# Antibody variants against Leucine-rich repeat and death domain-containing protein 1

An arginine on a helix, surrounded by acidic side chains from the antibody, was the most distinctive residue of this site on isoform 2 of Leucine-rich repeat and death domain-containing protein 1. All structures and binding effects described here were computed, and none was measured in a laboratory.

Target sequence: MTQLKELDISNNAIREIPRNIGELRNLVSLHAYNNQISYLPPSLLSLNDLQQLNLSGNNLTALPSAIYNIFSLKEINFDDNPLLRPPVEICKGKQLYTIARYLQRADERDGLQLHS

Starting antibody Fv: VH: QVQLVQSGAEVKKPGSSVKVSCKASGGIFNYLAIHWVRQAPGQGLEWMGEIIPLDDYTDYNQRFKGRVTITADESTSTAYMELSSLRSEDTAVYYCARTDFGRGLWAMDIWGQGTLVTVSS VL: DIVMTQTPLSLSVTPGQPASISCRSSQSLKDLVGIDDLHWYLQKPGQSPQLLIYEASKRFSGVPDRFSGSGSGTDFTLKISRVEAEDVGVYYCMQDHQSPHTFGQGTKLEIK

Folding the sequences together gives this model.
């Protein structure tokens, strides 16, 4: 399974992405749209080959500010989530740089350091 | 050393096109926004547009309405600005400038040396 | 388009004296986080522009602390506490709040 490059678990009733998702070191594409996901495990951020991340239609209320540290990421979709941070209008069909700008500024305003 | 190095000066006839290059060194090219700003002789600064190589996003000043095309080549860390249907009022120094959003700095911190484009018959 | 209006357009200052440049935008430059999308650049004679102040009040690395920015929303000020000969050039405010990004007309600072 560590050789897997694409994972599509969309259109299910999944509540959690497995905490060990980062063990799929070669993953390029993760599609998990239309589920009930409310939390992104930290190991997701260690997927250094990940280019496509689709989490639309879930129960996410916030994105981790470290999402912009996935340097390989080219496409993200968080549409149709009850996002408070960033606001949904920042995320709707938007590129990673727009989301990164908002999250970096929000962290600076709030004086936040990332929780480990 | 972080720098932006632009192609040399050009003399063009009205109705032709010019393509100016901007080679970036330092930083991660895909995490830059490359802006193009021009300055006519004795005048102020005018933003022309930008490219973000990471997702091939481009944004143009509508004033130039289809005459400007900005592209990037990741393999050579080079951005290009092409201005078509040149007119005498397009005579200006053309600058590229960068925003390094990988470092979280959202202003143009490094500028190229400028490229003089002269449009005359 | 957001119009950026600088005053004065020209300033002649005795060395060691303070200088102040105003920039007003035609609409608020605050983003959704509350950060002002207002930046100050200096173009010294014969040179490319260089960044001085970003996000209204943040001093860019290597810029002397005699330079300070203030203001919020639509009204911004760049101050030089004691002008030196090397400060000669044209100062521009600039917004990247919305497309197209726009500059003020510039303020030419000279030493008398």
């Amino acid at each position: 399974m560590t050789q897997l490059k694409e994972l599509d678990i969309s259109n299910n009733a999944i509540r959690e992405i497995p905490r060990n998702i980062g063990e799929l070191r070669n993953l390029v594409s993760l599609h998990a749209y239309n589920n009930q996901i409310s939390y992104l495990p930290p190991s997701l951020l260690s997927l250094n080959d990940l280019q496509q991340l689709n989490l639309s239609g879930n129960n996410l209320t916030a994105l981790p500010s470290a999402i912009y540290n996935i340097f390989s990421l080219k496409e993200i979709n968080f549409d149709d989530n009850p996002l408070l941070r960033p606001p949904v209008e920042i995320c709707k069909g938007k590129q990673l740089y727009t989301i990164a700008r908002y999250l970096q500024r929000a962290d600076e305003r709030d004086g936040l350091q990332l929780h480990s | 050393q972080v720098q932006l190095v632009q192609s040399g000066a050009e003399v063009k006839k009205p109705g032709s096109s010019v393509k100016v290059s901007c080679k970036a060194s330092g930083g991660i090219f895909n995490y830059l926004a490359i802006h193009w700003v021009r300055q006519a002789p004795g005048q102020g600064l005018e933003w022309m547009g930008e490219i973000i190589p990471l997702d091939d996003y481009t944004d143009y000043n509508q004033r130039f309405k289809g005459r400007v095309t900005i592209t990037a080549d990741e393999s050579t860390s080079t951005a290009y600005m092409e201005l078509s249907s040149l007119r005498s009022e397009d005579t200006a120094v053309y600058y590229c400038a960068r925003t390094d959003f990988g470092r979280g700095l959202w202003a143009m911190d490094i500028w190229g040396q400028g490229t003089l484009v002269t449009v005359s018959s | 388009d957001i119009v950026m209006t600088q005053t004065p357009l020209s300033l002649s200052v005795t060395p060691g004296q303070p200088a102040s440049i105003s920039c007003r935008s035609s609409q608020s430059l605050k983003d959704l986080v509350g950060i002002d999308d207002l930046h100050w650049y200096l173009q010294k004679p014969g040179q490319s522009p260089q960044l001085l102040i970003y996000e209204a009040s943040k001093r860019f690395s290597g810029v002397p602390d005699r330079f300070s920015g203030s203001g919020s929303g639509t009204d911004f000020t760049l101050k030089i506490s004691r002008v030196e000969a090397e400060d000669v050039g044209v100062y521009y405010c600039m917004q990247d709040h919305q497309s197209p990004h726009t500059f003020g007309q510039g303020t030419k600072l000279e030493i008398k």

Residues are numbered sequentially along each chain, without an antibody numbering scheme. In the starting model, that arginine, target R105, formed salt bridges with light-chain D31, D37 and E55. The heavy chain covered the neighbouring helical residues L96, Y97, A100, R101 and Q104 of the target and reached the loop carrying target F71. This design served as the first running best.

Trial 1. Heavy-chain W106F left predicted binding about the same. In CDR-H3, the tryptophan had rested against target A100, R101 and Q104 and hydrogen-bonded to Q104. Phenylalanine lost that bond but kept the packing and reached target Y97, while heavy-chain D55 gained hydrogen bonds to the target backbone at L96 and Y97. A smaller aromatic ring seemed adequate, but the mutation was not kept.

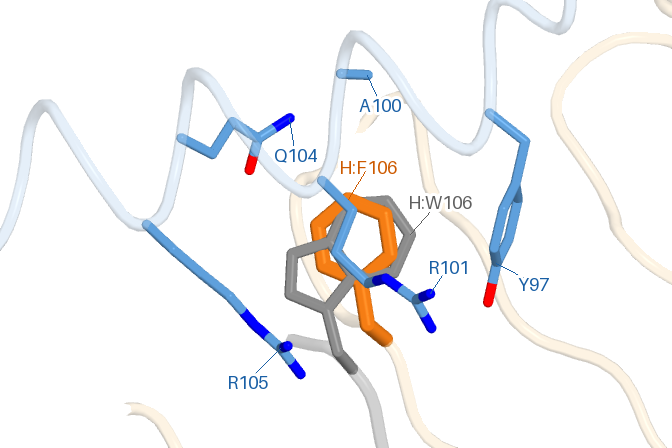
Heavy-chain W106F is shown with the old side chain in gray, the new one in orange, and target Y97, A100, R101, Q104 and R105 in blue. These views use one predicted model apiece and draw its polar contacts as dashes; a bond that most other predictions lack is treated as absent in the text.

Trial 2. With light-chain D31Q/D96Q, predicted binding was far weaker, and the pair was dropped. D31 in CDR-L1 had formed a salt bridge with target R105, and D96 in CDR-L3 with target R101. The variant could not be placed reliably on the target. Glutamine is polar but uncharged, so lost attraction to the arginines was a plausible cause, although the trial did not separate the two mutations.

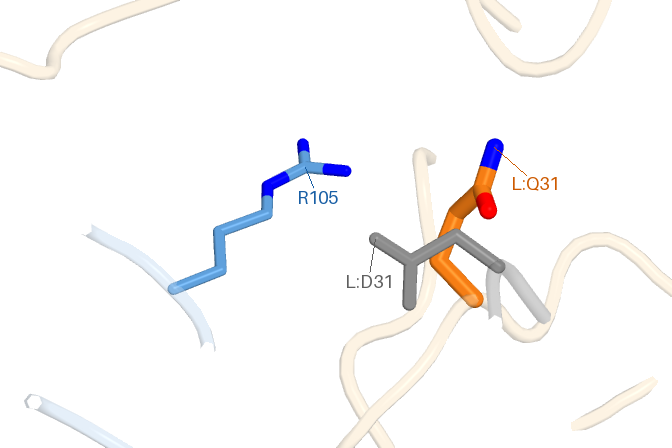
Light-chain D31Q is shown near target R105, with the variant laid onto the earlier design's pose.

Trial 3. Light-chain D96W made no appreciable difference to predicted binding and was set aside. The salt bridge to target R101 gave way to a hydrogen bond from the tryptophan's backbone to the same arginine. This charge therefore looked dispensable, which cast suspicion on light-chain D31Q in the previous trial without proving it responsible.

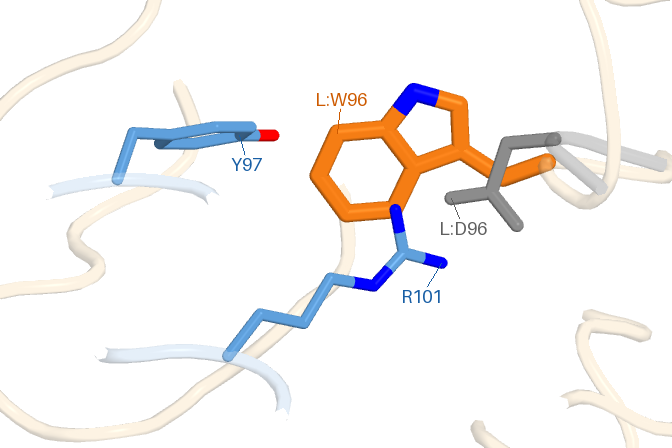
Light-chain D96W is shown beside target Y97 and R101.

Trial 4. Predicted binding was essentially unchanged by light-chain L32H. The CDR-L1 leucine had touched target I90, and histidine also reached target P87, E89 and Y102. Spreading over more of the surface brought no evident benefit, and leucine stayed.

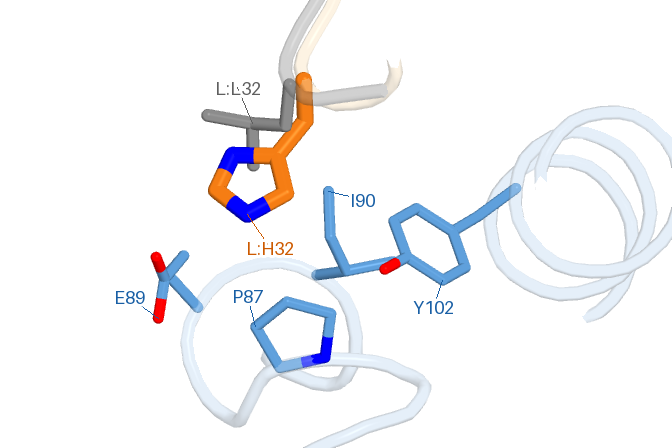
Light-chain L32H is shown among target P87, E89, I90 and Y102.

Trial 5. Heavy-chain D55E/G104S was predicted to bind about as well as the running best. In CDR-H2, D55 had only grazed target K74, Q95 and L96, whereas the longer glutamate lay against Q95 and L96 and hydrogen-bonded to the backbone of L96 and Y97. In CDR-H3, serine turned glycine's faint contact with target Q104 into a hydrogen bond. Polar groups must shed water to pair up, which may have cancelled any gain. Neither mutation was retained.

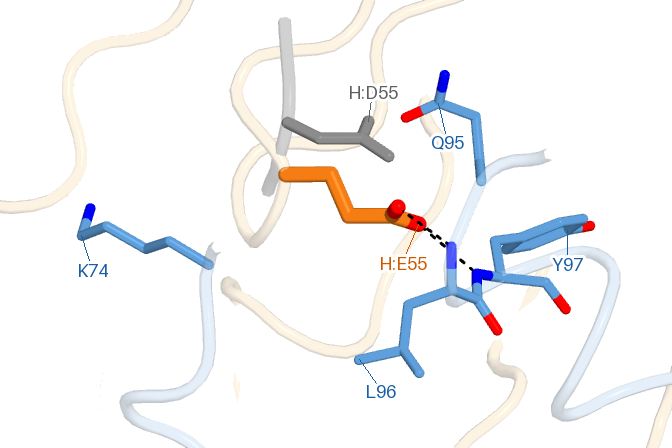
Heavy-chain D55E is shown with target K74, Q95, L96 and Y97.

Trial 6. Heavy-chain I52L had little effect on predicted binding. Both isomers leaned on target Y97 from CDR-H2, and nearby heavy-chain L54 picked up a contact with target L73. The tyrosine apparently accepted either hydrophobic shape, and isoleucine remained.

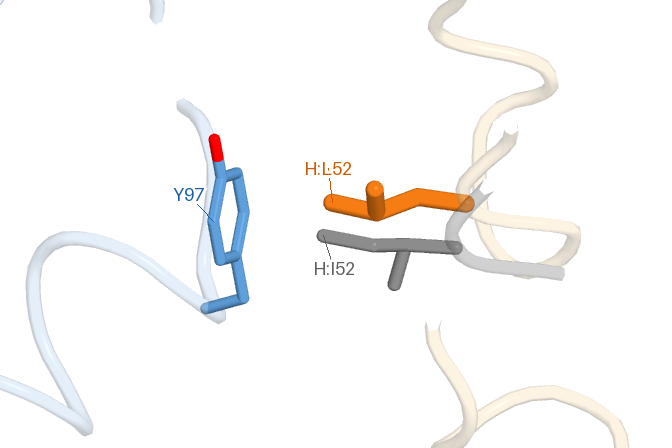
Heavy-chain I52L is shown next to target Y97.

Trial 7. Light-chain D37T was predicted to impair binding severely and was discarded. This CDR-L1 aspartate had formed a salt bridge with target R105, and with threonine no dependable binding arrangement emerged. Threonine is neutral and has a shorter reach, so the result suggested that the arginine needed a carboxylate at this spot, even with other acidic residues close by.

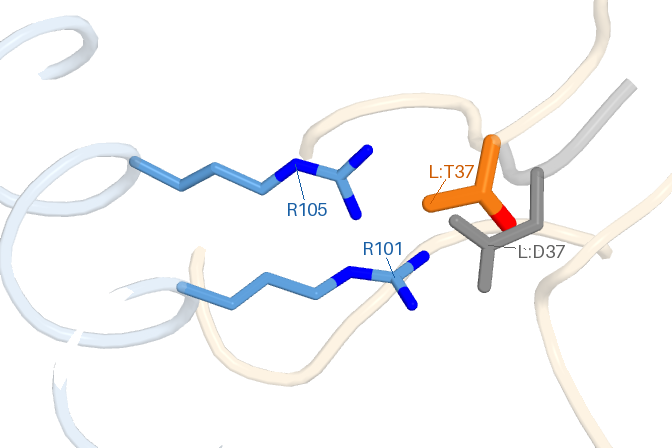
Light-chain D37T is shown with target R101 and R105.

Trial 8. Combining heavy-chain Y31P with light-chain D37R made predicted binding far weaker. The CDR-H1 tyrosine had lain against target F71 and hydrogen-bonded to the backbone of I70 and F71, while the aspartate had paired with target R105. The variant's placement was too uncertain to assign new contacts. Putting a positive charge beside R105 could have been enough, given the result with threonine, so the proline's effect remained unknown. The starting design was still the running best.

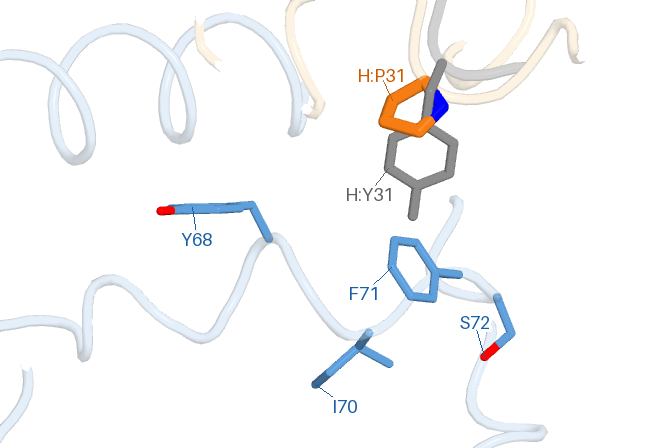
Heavy-chain Y31P is shown near target Y68, I70, F71 and S72, with the variant laid onto the earlier design's pose.

Trial 9. Heavy-chain Y57F left predicted binding level with the running best and was not adopted. Without its hydroxyl, this CDR-H2 ring contacted target Q95 in place of Y97. Neither the hydroxyl nor the ring's exact partner appeared to matter much.

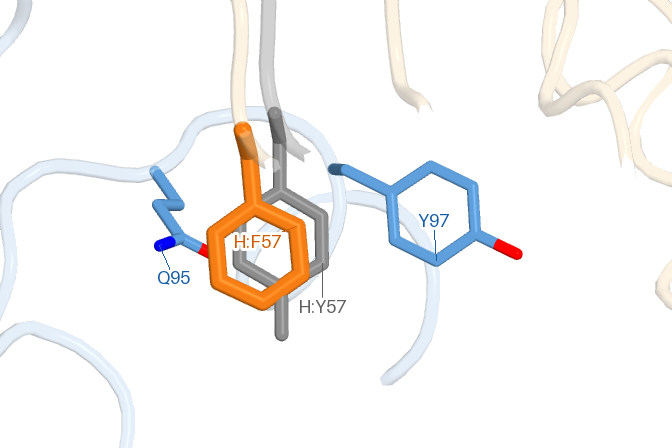
Heavy-chain Y57F is shown beside target Q95 and Y97.

Trial 10. Heavy-chain Y31R was predicted to improve binding, and the variant became the running best. Arginine kept the contact with target F71 but, in this model, lacked tyrosine's hydrogen bonds to the loop backbone. A long, flexible hydrogen-bond donor can suit a loop with exposed carbonyls, but these contacts did not explain the gain.

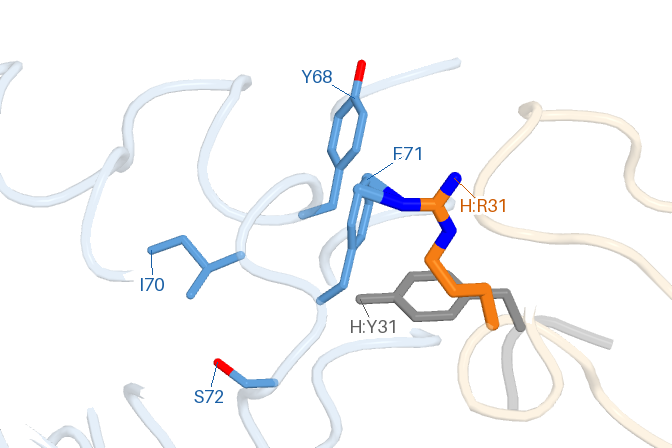
Heavy-chain Y31R is shown with target Y68, I70, F71 and S72.

Trial 11. With heavy-chain W106Q, predicted binding was weaker. In the running best, tryptophan covered target Y97, A100, R101 and Q104. Glutamine preserved the hydrogen bond to Q104 but packed only against R101. Elsewhere, heavy-chain D55 gained contact with target Q95 and hydrogen bonds to the backbone of L96 and Y97, and heavy-chain L54 lost touch with target K74. Since phenylalanine had been tolerated, the ring's broad face probably mattered more than its hydrogen bond. Tryptophan was retained.

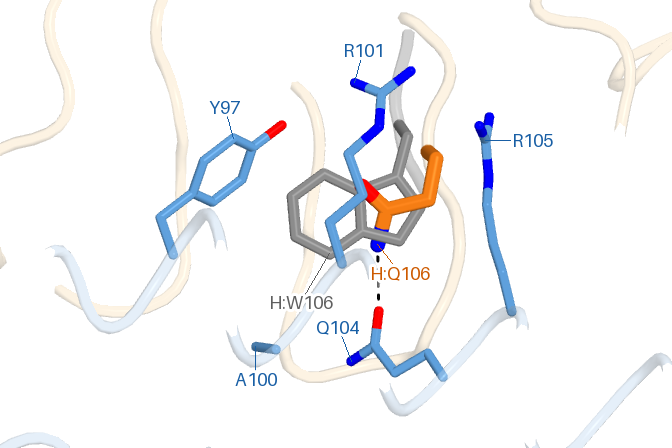
Heavy-chain W106Q is shown against target Y97, A100, R101, Q104 and R105.

Trial 12. Heavy-chain F101W gave stronger predicted binding and joined heavy-chain Y31R in the running best. The CDR-H3 phenylalanine had rested on target Y97. Tryptophan extended across target L96, Y97 and A100 while keeping the hydrogen bond from its own backbone to target Q104, and heavy-chain I28 came into contact with target F71. The larger ring probably buried more of this mostly nonpolar helical surface.

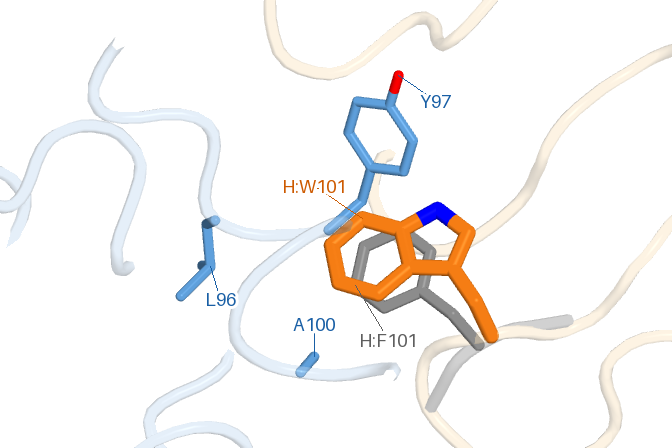
Heavy-chain F101W is shown with target L96, Y97 and A100.

Trial 13. Heavy-chain L54V/G104A was predicted to improve binding, and both mutations were carried forward. In CDR-H2, valine kept leucine's contact with target K74 but gave up L96. In CDR-H3, alanine settled against target Q104, which glycine had scarcely reached. Heavy-chain D55 also engaged target Q95 and the backbone of L96 and Y97. Against this, heavy-chain R31 lost a hydrogen bond to the target F71 backbone present in the preceding best model, and light-chain D37 and D96 lost salt bridges to target R101. A closer fit of the loops may have outweighed those losses, but neither mutation was tested alone.

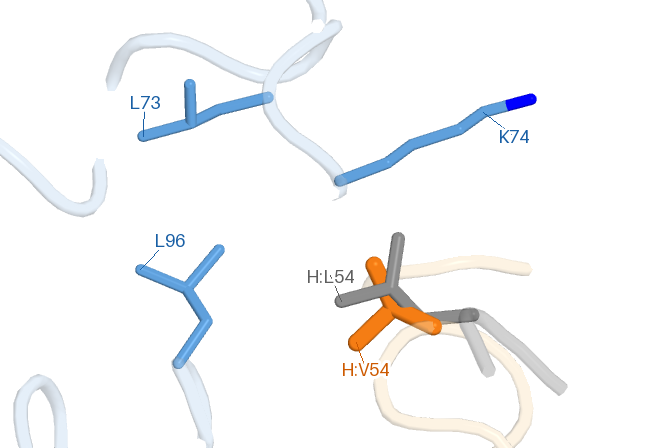
Heavy-chain L54V is shown near target L73, K74 and L96.

Trial 14. Heavy-chain D55S together with light-chain I35V produced no clear change in predicted binding, and neither was kept. Serine replaced the aspartate's packing on target Q95 and its bonds to the L96 and Y97 backbone with a hydrogen bond to Q95. In CDR-L1, valine lay against target R105 as isoleucine had, and light-chain D37 and D96 regained their salt bridges to target R101. Either these exchanges balanced or the contacts involved contributed little.

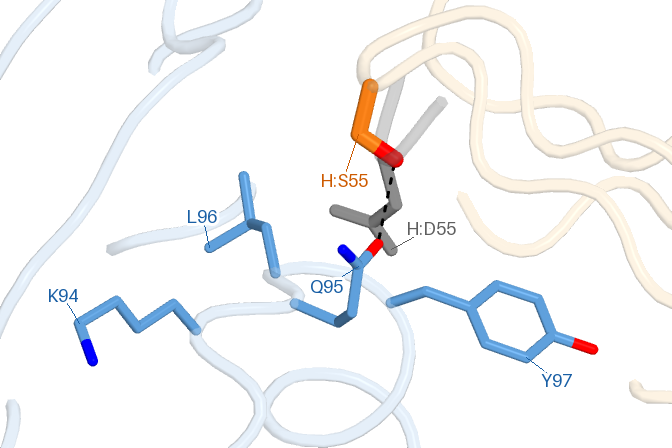
Heavy-chain D55S is shown with target K94, Q95, L96 and Y97.

Trial 15. Heavy-chain W106L was predicted to impair binding, so the running best stood. Leucine touched target R101 and R105, but lost tryptophan's packing against target Y97, A100 and Q104 and its hydrogen bond to Q104. Light-chain D37 recovered its salt bridge to target R101, evidently without making up the difference. Taken with the phenylalanine and glutamine variants, this suggested that the position needed a flat aromatic face and that hydrophobicity alone was insufficient.

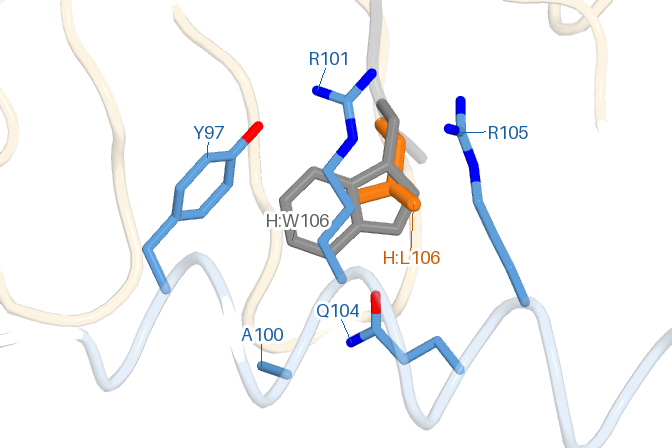
Heavy-chain W106L is shown beside target Y97, A100, R101, Q104 and R105.

The best design overall came from trial 13 and carried heavy-chain Y31R/L54V/F101W/G104A with the light chain unchanged. Its predicted binding was far stronger than that of the starting design, and its interface was modelled with confidence. In that model, heavy-chain R31 lay against target F71 and hydrogen-bonded to the backbone of target Y68, I70 and L73, a possible reason for its earlier benefit.

Final design: VH: QVQLVQSGAEVKKPGSSVKVSCKASGGIFNRLAIHWVRQAPGQGLEWMGEIIPVDDYTDYNQRFKGRVTITADESTSTAYMELSSLRSEDTAVYYCARTDWGRALWAMDIWGQGTLVTVSS VL: DIVMTQTPLSLSVTPGQPASISCRSSQSLKDLVGIDDLHWYLQKPGQSPQLLIYEASKRFSGVPDRFSGSGSGTDFTLKISRVEAEDVGVYYCMQDHQSPHTFGQGTKLEIK

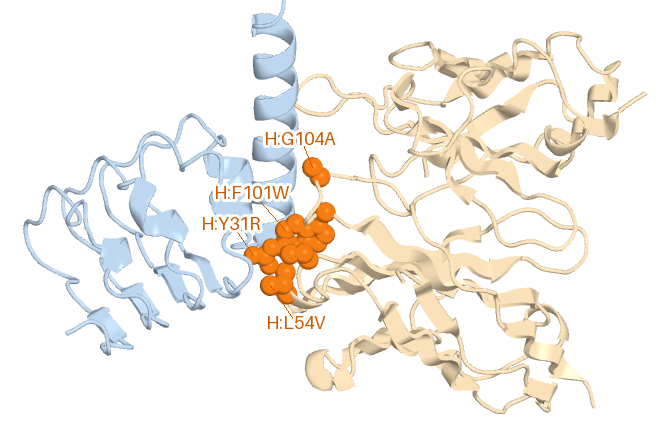
The whole final complex is shown with the target in pale blue, the binder in pale orange and the side chains that differ from the start as orange spheres.

The predictions favored a binder that met target R105 with acidic side chains. The evidence was clearest for light-chain D37 and indirect for light-chain D31, while light-chain E55 was never varied. Over the target's helical surface from L96 to Q104, they favored aromatic rings: tryptophan over phenylalanine at heavy-chain 101, and either ring at heavy-chain 106. They also preferred arginine at heavy-chain 31, facing the target's F71 loop, and the combination of valine at heavy-chain 54 with alanine at heavy-chain 104.

Heavy-chain 52, 55 and 57 and light-chain 32, 35 and 96 tolerated the replacements tried, and extra hydrogen bonds alone were a poor guide to predicted improvement. The changes to avoid, according to the predictions, were neutralizing or reversing the negative charge facing target R105 and putting a nonaromatic side chain such as glutamine or leucine at heavy-chain 106.